The target was large ribosomal subunit protein uL29 from Pseudomonadota.

Target sequence: MKAKELRTKSPETLQEQLEGLLREQFNLRMQRGVGQLTRPSLMRAVRREIARIKTVMTELQAGAKS

Starting binder, an 88-residue minibinder: SFLEKYERMLEASKKVAEEIGAIMVFYDYEEDDGEPMAIFYLEAEDGSLDVFLYLSENGVEVEIEAKSLEDLEKGIEIAKKVIEEANQ

Here is the predicted structure of the unmutated complex.
Amino acid sequence: MKAKELRTKSPETLQEQLEGLLREQFNLRMQRGVGQLTRPSLMRAVRREIARIKTVMTELQAGAKS
Amino acid sequence: SFLEKYERMLEASKKVAEEIGAIMVFYDYEEDDGEPMAIFYLEAEDGSLDVFLYLSENGVEVEIEAKSLEDLEKGIEIAKKVIEEANQ
Repeated sequence: MKAKELRTKSPETLQEQLEGLLREQFNLRMQRGVGQLTRPSLMRAVRREIARIKTVMTELQAGAKS
Repeated sequence: SFLEKYERMLEASKKVAEEIGAIMVFYDYEEDDGEPMAIFYLEAEDGSLDVFLYLSENGVEVEIEAKSLEDLEKGIEIAKKVIEEANQ
């Protein structure tokens, strides 16, 4: 469901979502560095979503080069 | 090297997911505070099971989310197969 839905999106839309997640990851890393990250699971959740989007983008690029 | 471990884990994750069927594989490689890190995420298409493998210089950390004990047992078996396959 999630991955299949992402595969229907344009590369531009996927890039925008990725950039938003990377900004969130940066904010969470800053919170961790100052001892303010109270829920480490948030970092893992963001990493999971980044992996999902990057994988889909890689698959689309590979298919587009056929 | 870490890159070799990453590539073995990725190949193993894809192989195990293909053998089982209806398992999606997501992955990412990055650095976190100067330390190389990787994630391998095997997700059942029906939402019953998620297996997360976190690769670092110190080894592999496993996290499993399942809707039942039976699905949890499947997730443990999947994680073991990936790690075993990656070590070949």

All structures and all effects of sequence changes were inferred by computation, and none was measured.

The first candidate changed binder Phe26 to Tyr, Glu30 to Lys and Asp32 to Thr. Predicted outcome: likely looser binding than the starting design, which remained the incumbent. All three positions lay on the binder's first strand. Phe26 had packed against target Ala3, Arg52 and Thr55, while Glu30 and Asp32 had formed salt bridges with target Arg29 and Arg47, and Asp32 also with Arg32. The candidate could not be placed reliably. Removing two acids and adding a lysine beside these arginines was a plausible cause.

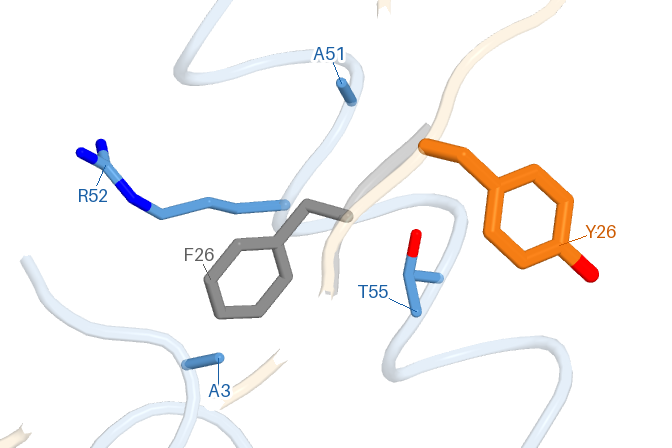
Phe26 to Tyr near target Ala3, Arg52 and Thr55, with the old side chain gray, the new one orange and target residues blue. Throughout, dashed lines are the polar contacts of just the one model drawn; only those that persist from model to model count as bonds in the text.

Introduced together, Glu30 to Val, Ile39 to Thr and Glu65 to Asp were predicted to impair binding. No dependable pose emerged. Valine could not reproduce Glu30's salt bridges or its hydrogen bond to target Gln25. Ile39, on the second strand, had rested against target Arg48, and Glu65, on the fourth, had paired with its charge. The smaller replacements may have reached that arginine less well.

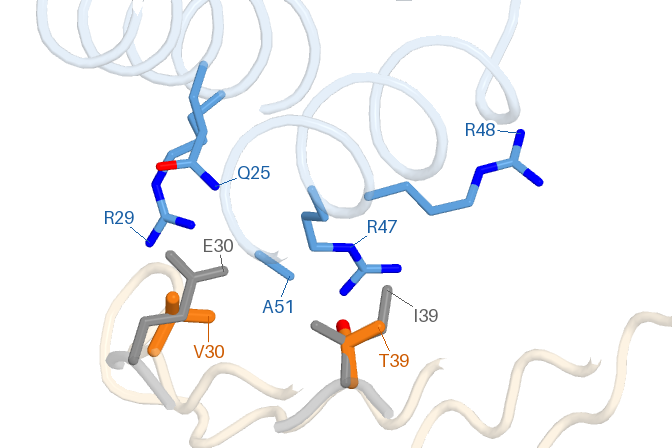
Glu30 to Val and Ile39 to Thr near target Gln25, Arg29, Arg47 and Arg48.

Glu43 to Lys with Tyr54 to Arg gave what was expected to be a far poorer binder than the incumbent. Glu43, on the second strand, had formed a salt bridge with target Arg52. Tyr54, on the third, had packed against target Arg44 and hydrogen-bonded to Arg48. The new pose was uncertain, but both edits put positive charge where arginines had been partners, suggesting repulsion.

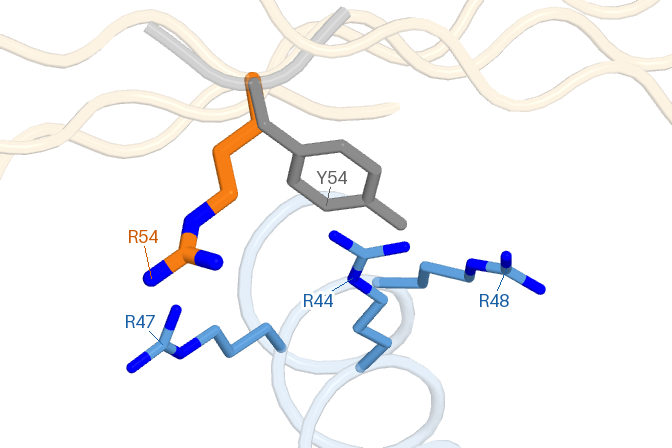
Tyr54 to Arg, overlaid on the earlier design's pose, near target Arg44, Arg47 and Arg48.

According to the prediction, the candidate with Tyr27 to Met and Glu31 to Tyr bound worse than the incumbent. Both first-strand residues had made backbone hydrogen bonds, Tyr27 to target Thr55, which it also packed against, and Glu31 to target Arg29. Such bonds can survive a side-chain change, and without a trustworthy pose the cause stayed unclear.

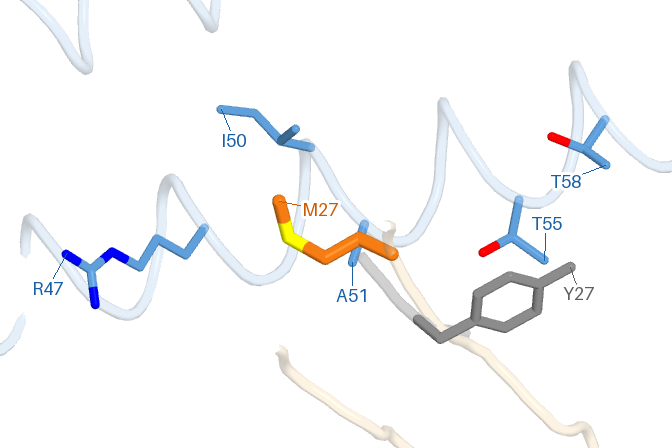
Tyr27 to Met, overlaid on the earlier design's pose, near target Ile50, Ala51 and Thr55.

The Asp28 to Glu candidate showed poorer predicted binding. Asp28, on the first strand, had sat against target Ala51 and Lys54 and formed a salt bridge with the lysine. Glutamate kept the charge and added one methylene, yet no reliable pose was found. This lone edit suggested that length mattered here as well as charge.

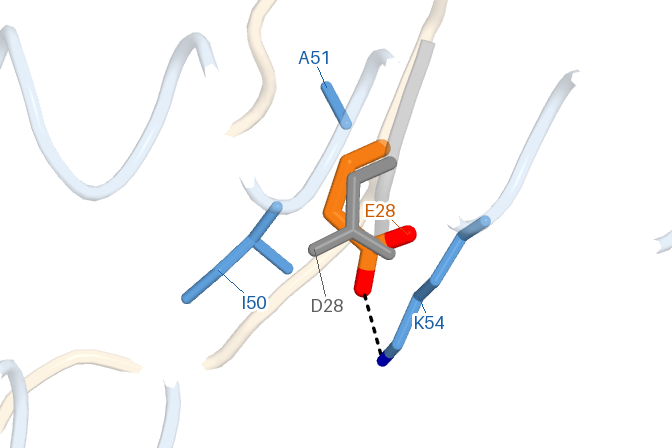
Asp28 to Glu near target Ile50, Ala51 and Lys54.

Next came Met24 to Ser with Tyr41 to His. Predicted outcome: likely tighter binding, making this the new incumbent. On the first strand, Met24 had only grazed target Ala3, and serine lay lightly against both Ala3 and Arg7. On the second, Tyr41 had packed against target Arg48 and Arg52 and hydrogen-bonded to Arg52, whereas histidine merely brushed Arg52. These contacts did not explain the gain, and neither edit could be credited alone.

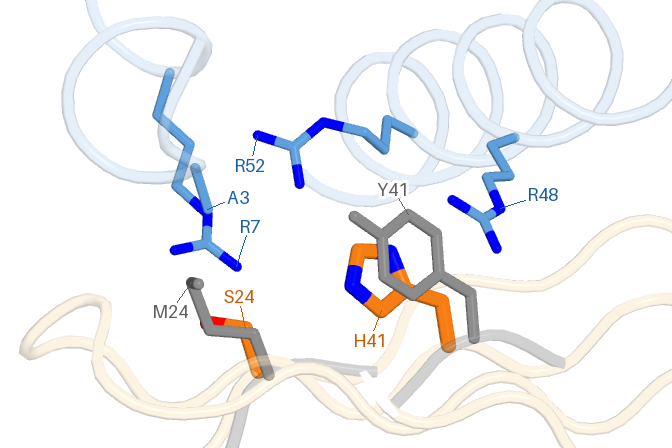
Tyr41 to His and Met24 to Ser near target Ala3, Arg7, Arg48 and Arg52.

When introduced into this binder, Asp33 to Trp had essentially no predicted effect, and it was not kept. Asp33, in a loop, had made only glancing contact with target Arg32. The large indole ring packed against target Arg29 and Gly33, but extra contact at this spot apparently brought no net benefit.

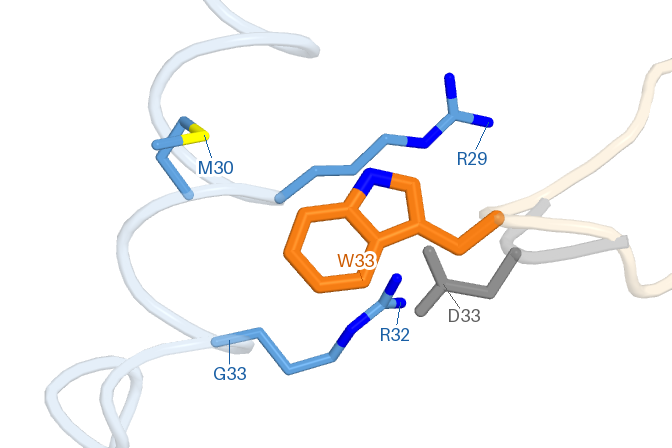
Asp33 to Trp near target Arg29, Arg32 and Gly33.

Asp28 to Glu, now in the binder carrying Ser24 and His41, was again predicted to give a poorer binder than the incumbent. This time a pose was available. Glutamate kept the packing with target Ala51 and Lys54 and the salt bridge, and binder Ser24 gained a hydrogen bond to target Arg7. The contacts thus did not account for the loss, though the shorter acid had now been favored in two backgrounds.

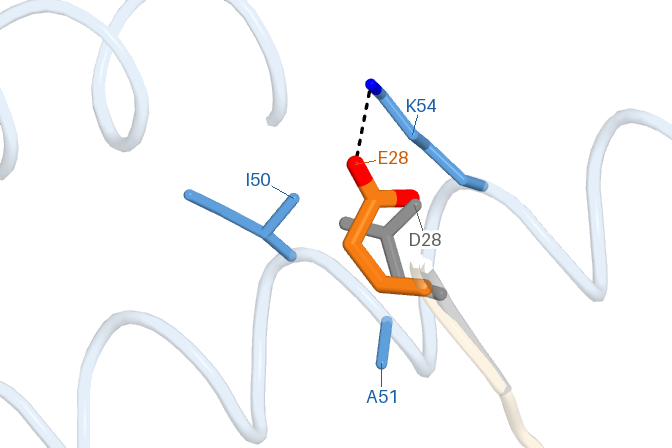
Asp28 to Glu beside target Ile50, Ala51 and Lys54.

The candidate with Asp32 to Phe, Ile39 to Val and Glu43 to Leu was predicted to bind far worse than the incumbent. Phe32 packed against target Arg29 and Arg47, but the salt bridges to them and to Arg32 were gone. Val39 left target Arg48 and just reached Ala51. Leu43 exchanged the salt bridge with target Arg52 for packing against Ala3, Arg7 and Thr55. The binder shifted, and its Tyr27 lost the backbone hydrogen bond to target Thr55. Hydrophobic contact seemed a poor substitute for these charge pairs.

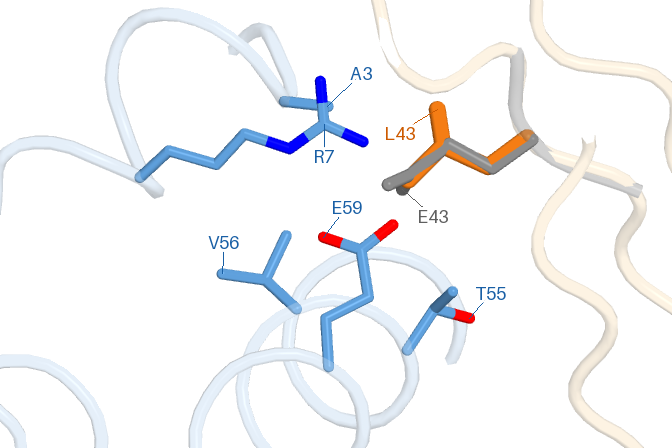
Glu43 to Leu, with the old binder overlaid on the new pose, near target Ala3, Arg7 and Thr55.

The Phe26 to Leu candidate showed better predicted binding and became the incumbent. Leucine packed against the same target residues as phenylalanine, Ala3, Arg52 and Thr55, and binder Ser24 gained a hydrogen bond to target Arg7. The smaller, branched side chain may have let the first strand settle more comfortably. The serine bond was unlikely to be the whole reason, since it had also appeared with Glu28.

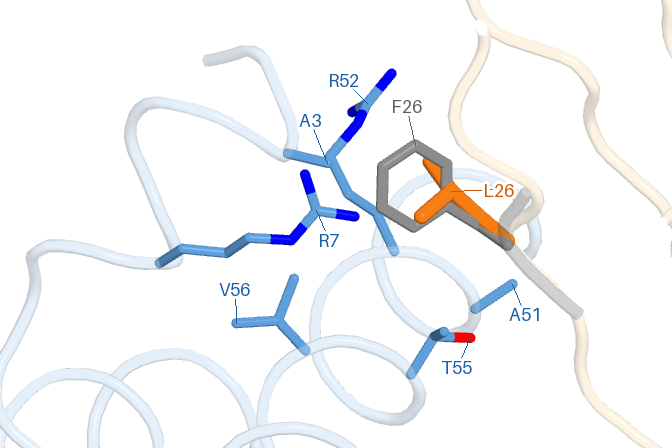
Phe26 to Leu near target Ala3, Arg7, Arg52 and Thr55.

Val25 to Ile was then paired with Ile39 to Asn. Predicted outcome: likely much looser binding than the incumbent. Binder position 25, on the first strand, only skimmed target Thr55 with either side chain. Asn39 gave up isoleucine's packing against target Arg48 and made faint contact with Arg47 and Ala51. Asparagine is polar and generally suits strands less well than branched hydrophobic residues, which may have contributed.

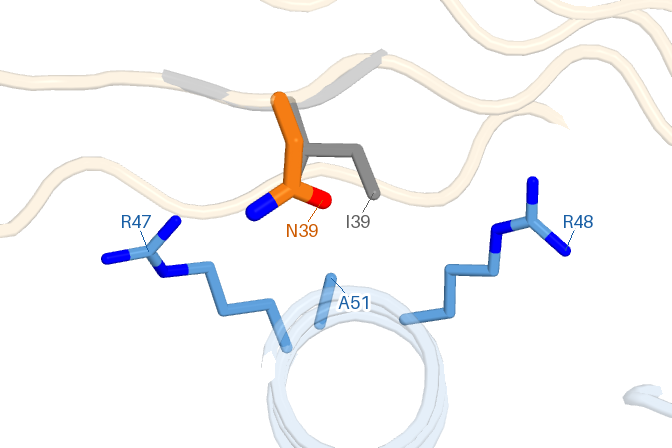
Ile39 to Asn near target Arg47, Arg48 and Ala51.

Introduced together, Tyr27 to Ile and Glu61 to Arg were predicted to impair binding severely. The candidate had no dependable placement. Tyr27 had lain against target Thr55, and Glu61, on the fourth strand, had formed a salt bridge with target Arg44. Reversing that charge probably turned attraction into repulsion, although the loss of the tyrosine could also have mattered.

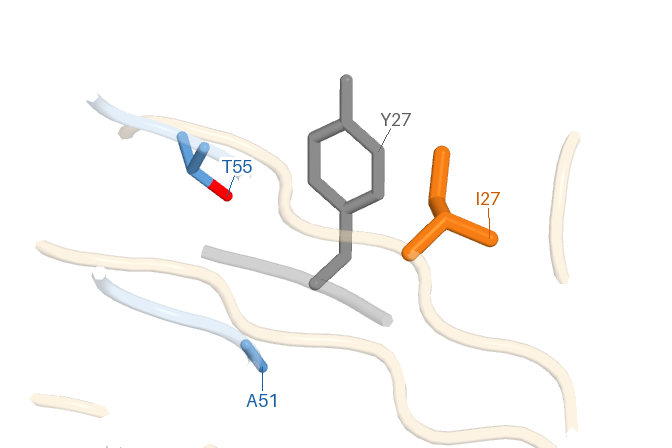
Tyr27 to Ile near target Ala51 and Thr55.

Leu26 to Phe with Glu43 to Phe gave what was expected to be a far poorer binder, with an uncertain pose. The first edit undid an earlier gain. The second removed an acid that, in the incumbent, paired with target Lys2 and Arg52 and hydrogen-bonded to the backbone of Ala3. A phenyl ring could supply neither the charge nor that hydrogen bond.

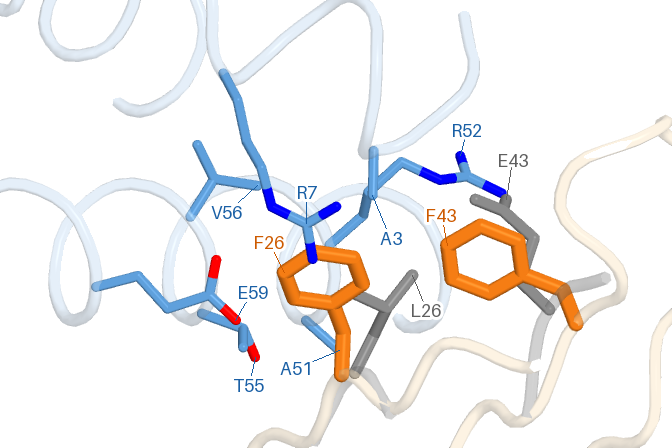
Leu26 to Phe and Glu43 to Phe, overlaid on the earlier design's pose, near target Ala3, Arg7, Arg52 and Thr55.

According to the prediction, the candidate with Leu26 to Lys and Glu65 to Asp bound far worse than the incumbent. It could not be positioned with confidence. Lysine brought a positive charge to the site where leucine had packed against target Ala3, Arg52 and Thr55, a likely mismatch. Shortening Glu65 may also have strained its salt bridge with target Arg48.

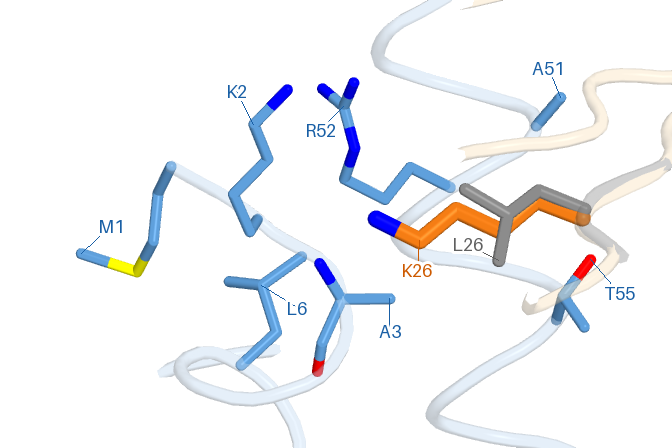
Leu26 to Lys, overlaid on the earlier design's pose, near target Lys2, Ala3, Arg52 and Thr55.

The candidate with Met37 to Ser, Phe52 to Val and Glu61 to Asp showed better predicted binding and was carried forward. On the second strand, Met37 had packed against target Arg47, whereas Ser37 hydrogen-bonded to it through both side chain and backbone. Val52, on the third strand, still packed against target Arg48, and Asp61 kept the salt bridge with Arg44. Binder Ile39 gained packing with Arg47, while binder Glu31 and Glu65 lost their bonds to Arg29 and Arg48, respectively. Smaller side chains may have improved the fit, but their contributions were not separated.

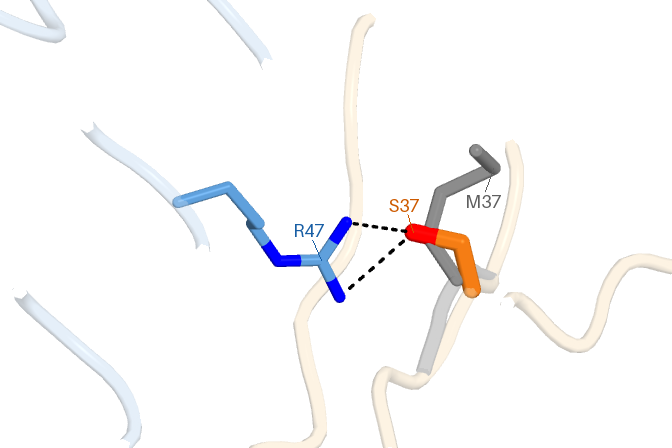
Met37 to Ser beside target Arg47.

Glu30 to Gln was combined with Ile39 to Val. Predicted outcome: likely tighter binding, and the candidate became the incumbent. Gln30 gave up the salt bridges to target Arg29 and Arg47, but hydrogen-bonded to Gln25 and Arg29 and still packed against Arg47. Val39 withdrew from packing against target Arg47 and Arg48 to light contact with Arg47 and Ala51, and binder Ser37 lost its backbone bond to Arg47. The contacts offered no clear reason for the gain, but a charge at position 30 appeared dispensable.

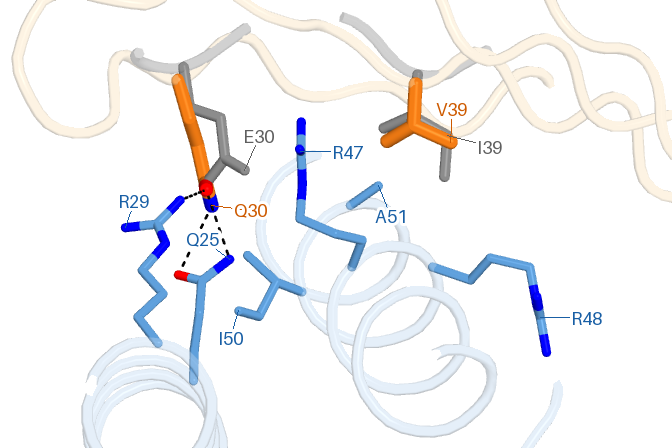
Glu30 to Gln and Ile39 to Val near target Gln25, Arg29, Arg47 and Arg48.

When introduced together, Leu26 to Tyr and Asp61 to Gln were predicted to impair binding greatly. Tyrosine kept leucine's partners and added target Ala51, but binder Ser24 lost its bond to target Arg7, and binder Glu43 lost its packing with Lys2 and its bond to the Ala3 backbone. Gln61 found no lasting partner in place of target Arg44. The bulkier ring may have displaced its neighbors, and the missing salt bridge may have added to the loss.

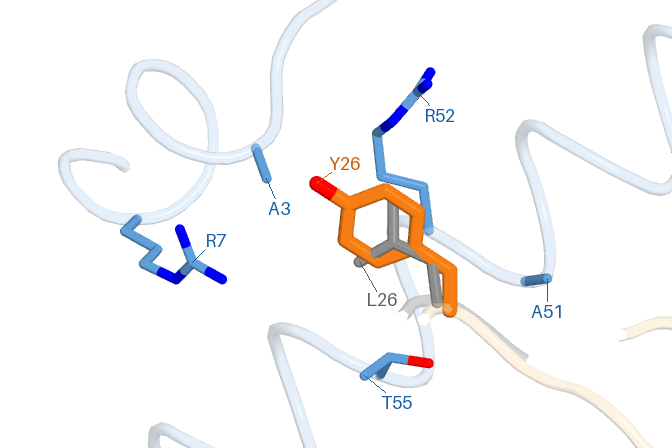
Leu26 to Tyr near target Ala3, Arg7, Ala51, Arg52 and Thr55.

Gln30 to Glu with Val52 to Phe was predicted to give a poorer binder than the incumbent. Both edits restored starting residues. Glu30 recovered its salt bridges with target Arg29 and Arg47, and Phe52 packed against target Arg48 as valine had, but binder Glu43 lost its salt bridge with target Lys2. Restoring charge pairs did not ensure a gain, although either edit could have caused the decline.

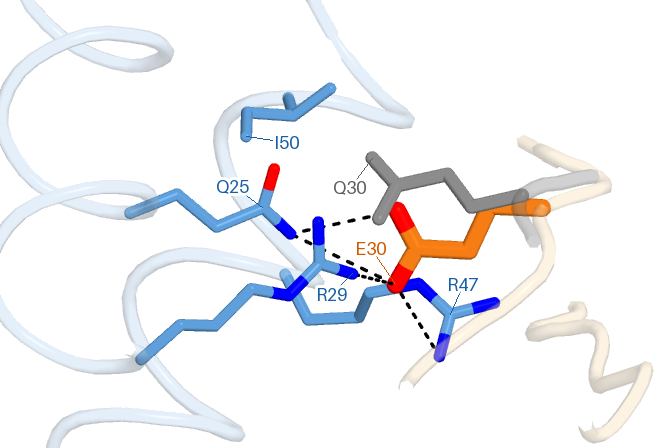
Gln30 to Glu near target Gln25, Arg29 and Arg47.

The best design overall was therefore the incumbent carrying Met24 to Ser, Phe26 to Leu, Glu30 to Gln, Met37 to Ser, Ile39 to Val, Tyr41 to His, Phe52 to Val and Glu61 to Asp. It was predicted to bind far better than the start, with a confidently modelled interface.

Final sequence: SFLEKYERMLEASKKVAEEIGAISVLYDYQEDDGEPSAVFHLEAEDGSLDVVLYLSENGVDVEIEAKSLEDLEKGIEIAKKVIEEANQ

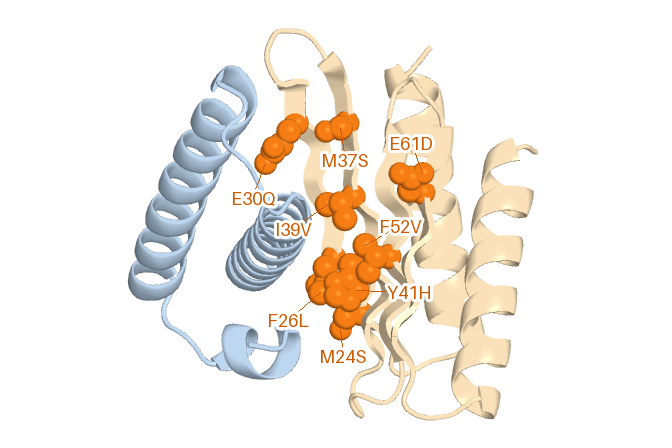
The whole final complex, with the target pale blue, the binder pale orange and side chains that differ from the start as orange spheres.

Against this largely helical, arginine-rich surface, the predictions favored a sheet with well-placed acids and modest side chains. The binder's acids were Asp28 against target Lys54, Asp32 against Arg29 and Arg32, Glu43 against Lys2 and Arg52, Asp50 against Lys2, Asp61 against Arg44, and Glu63 against Arg44 and Arg48. Neutral hydrogen bonds came from binder Ser24 to target Arg7, Gln30 to Gln25 and Arg29, and Ser37 to Arg47. Packing came from binder Leu26 against target Ala3, Arg52 and Thr55, Tyr27 against Thr55, Val52 against Arg48, and Tyr54 against Arg44.

Single edits supported leucine over phenylalanine at binder position 26 and aspartate over glutamate at 28, while the other preferences rested on combined edits or modelled contacts. The predictions argued against adding lysine or arginine to this face, removing the acids at 32, 43 or 61, putting polar residues at 39, and adding bulk simply to gain contact.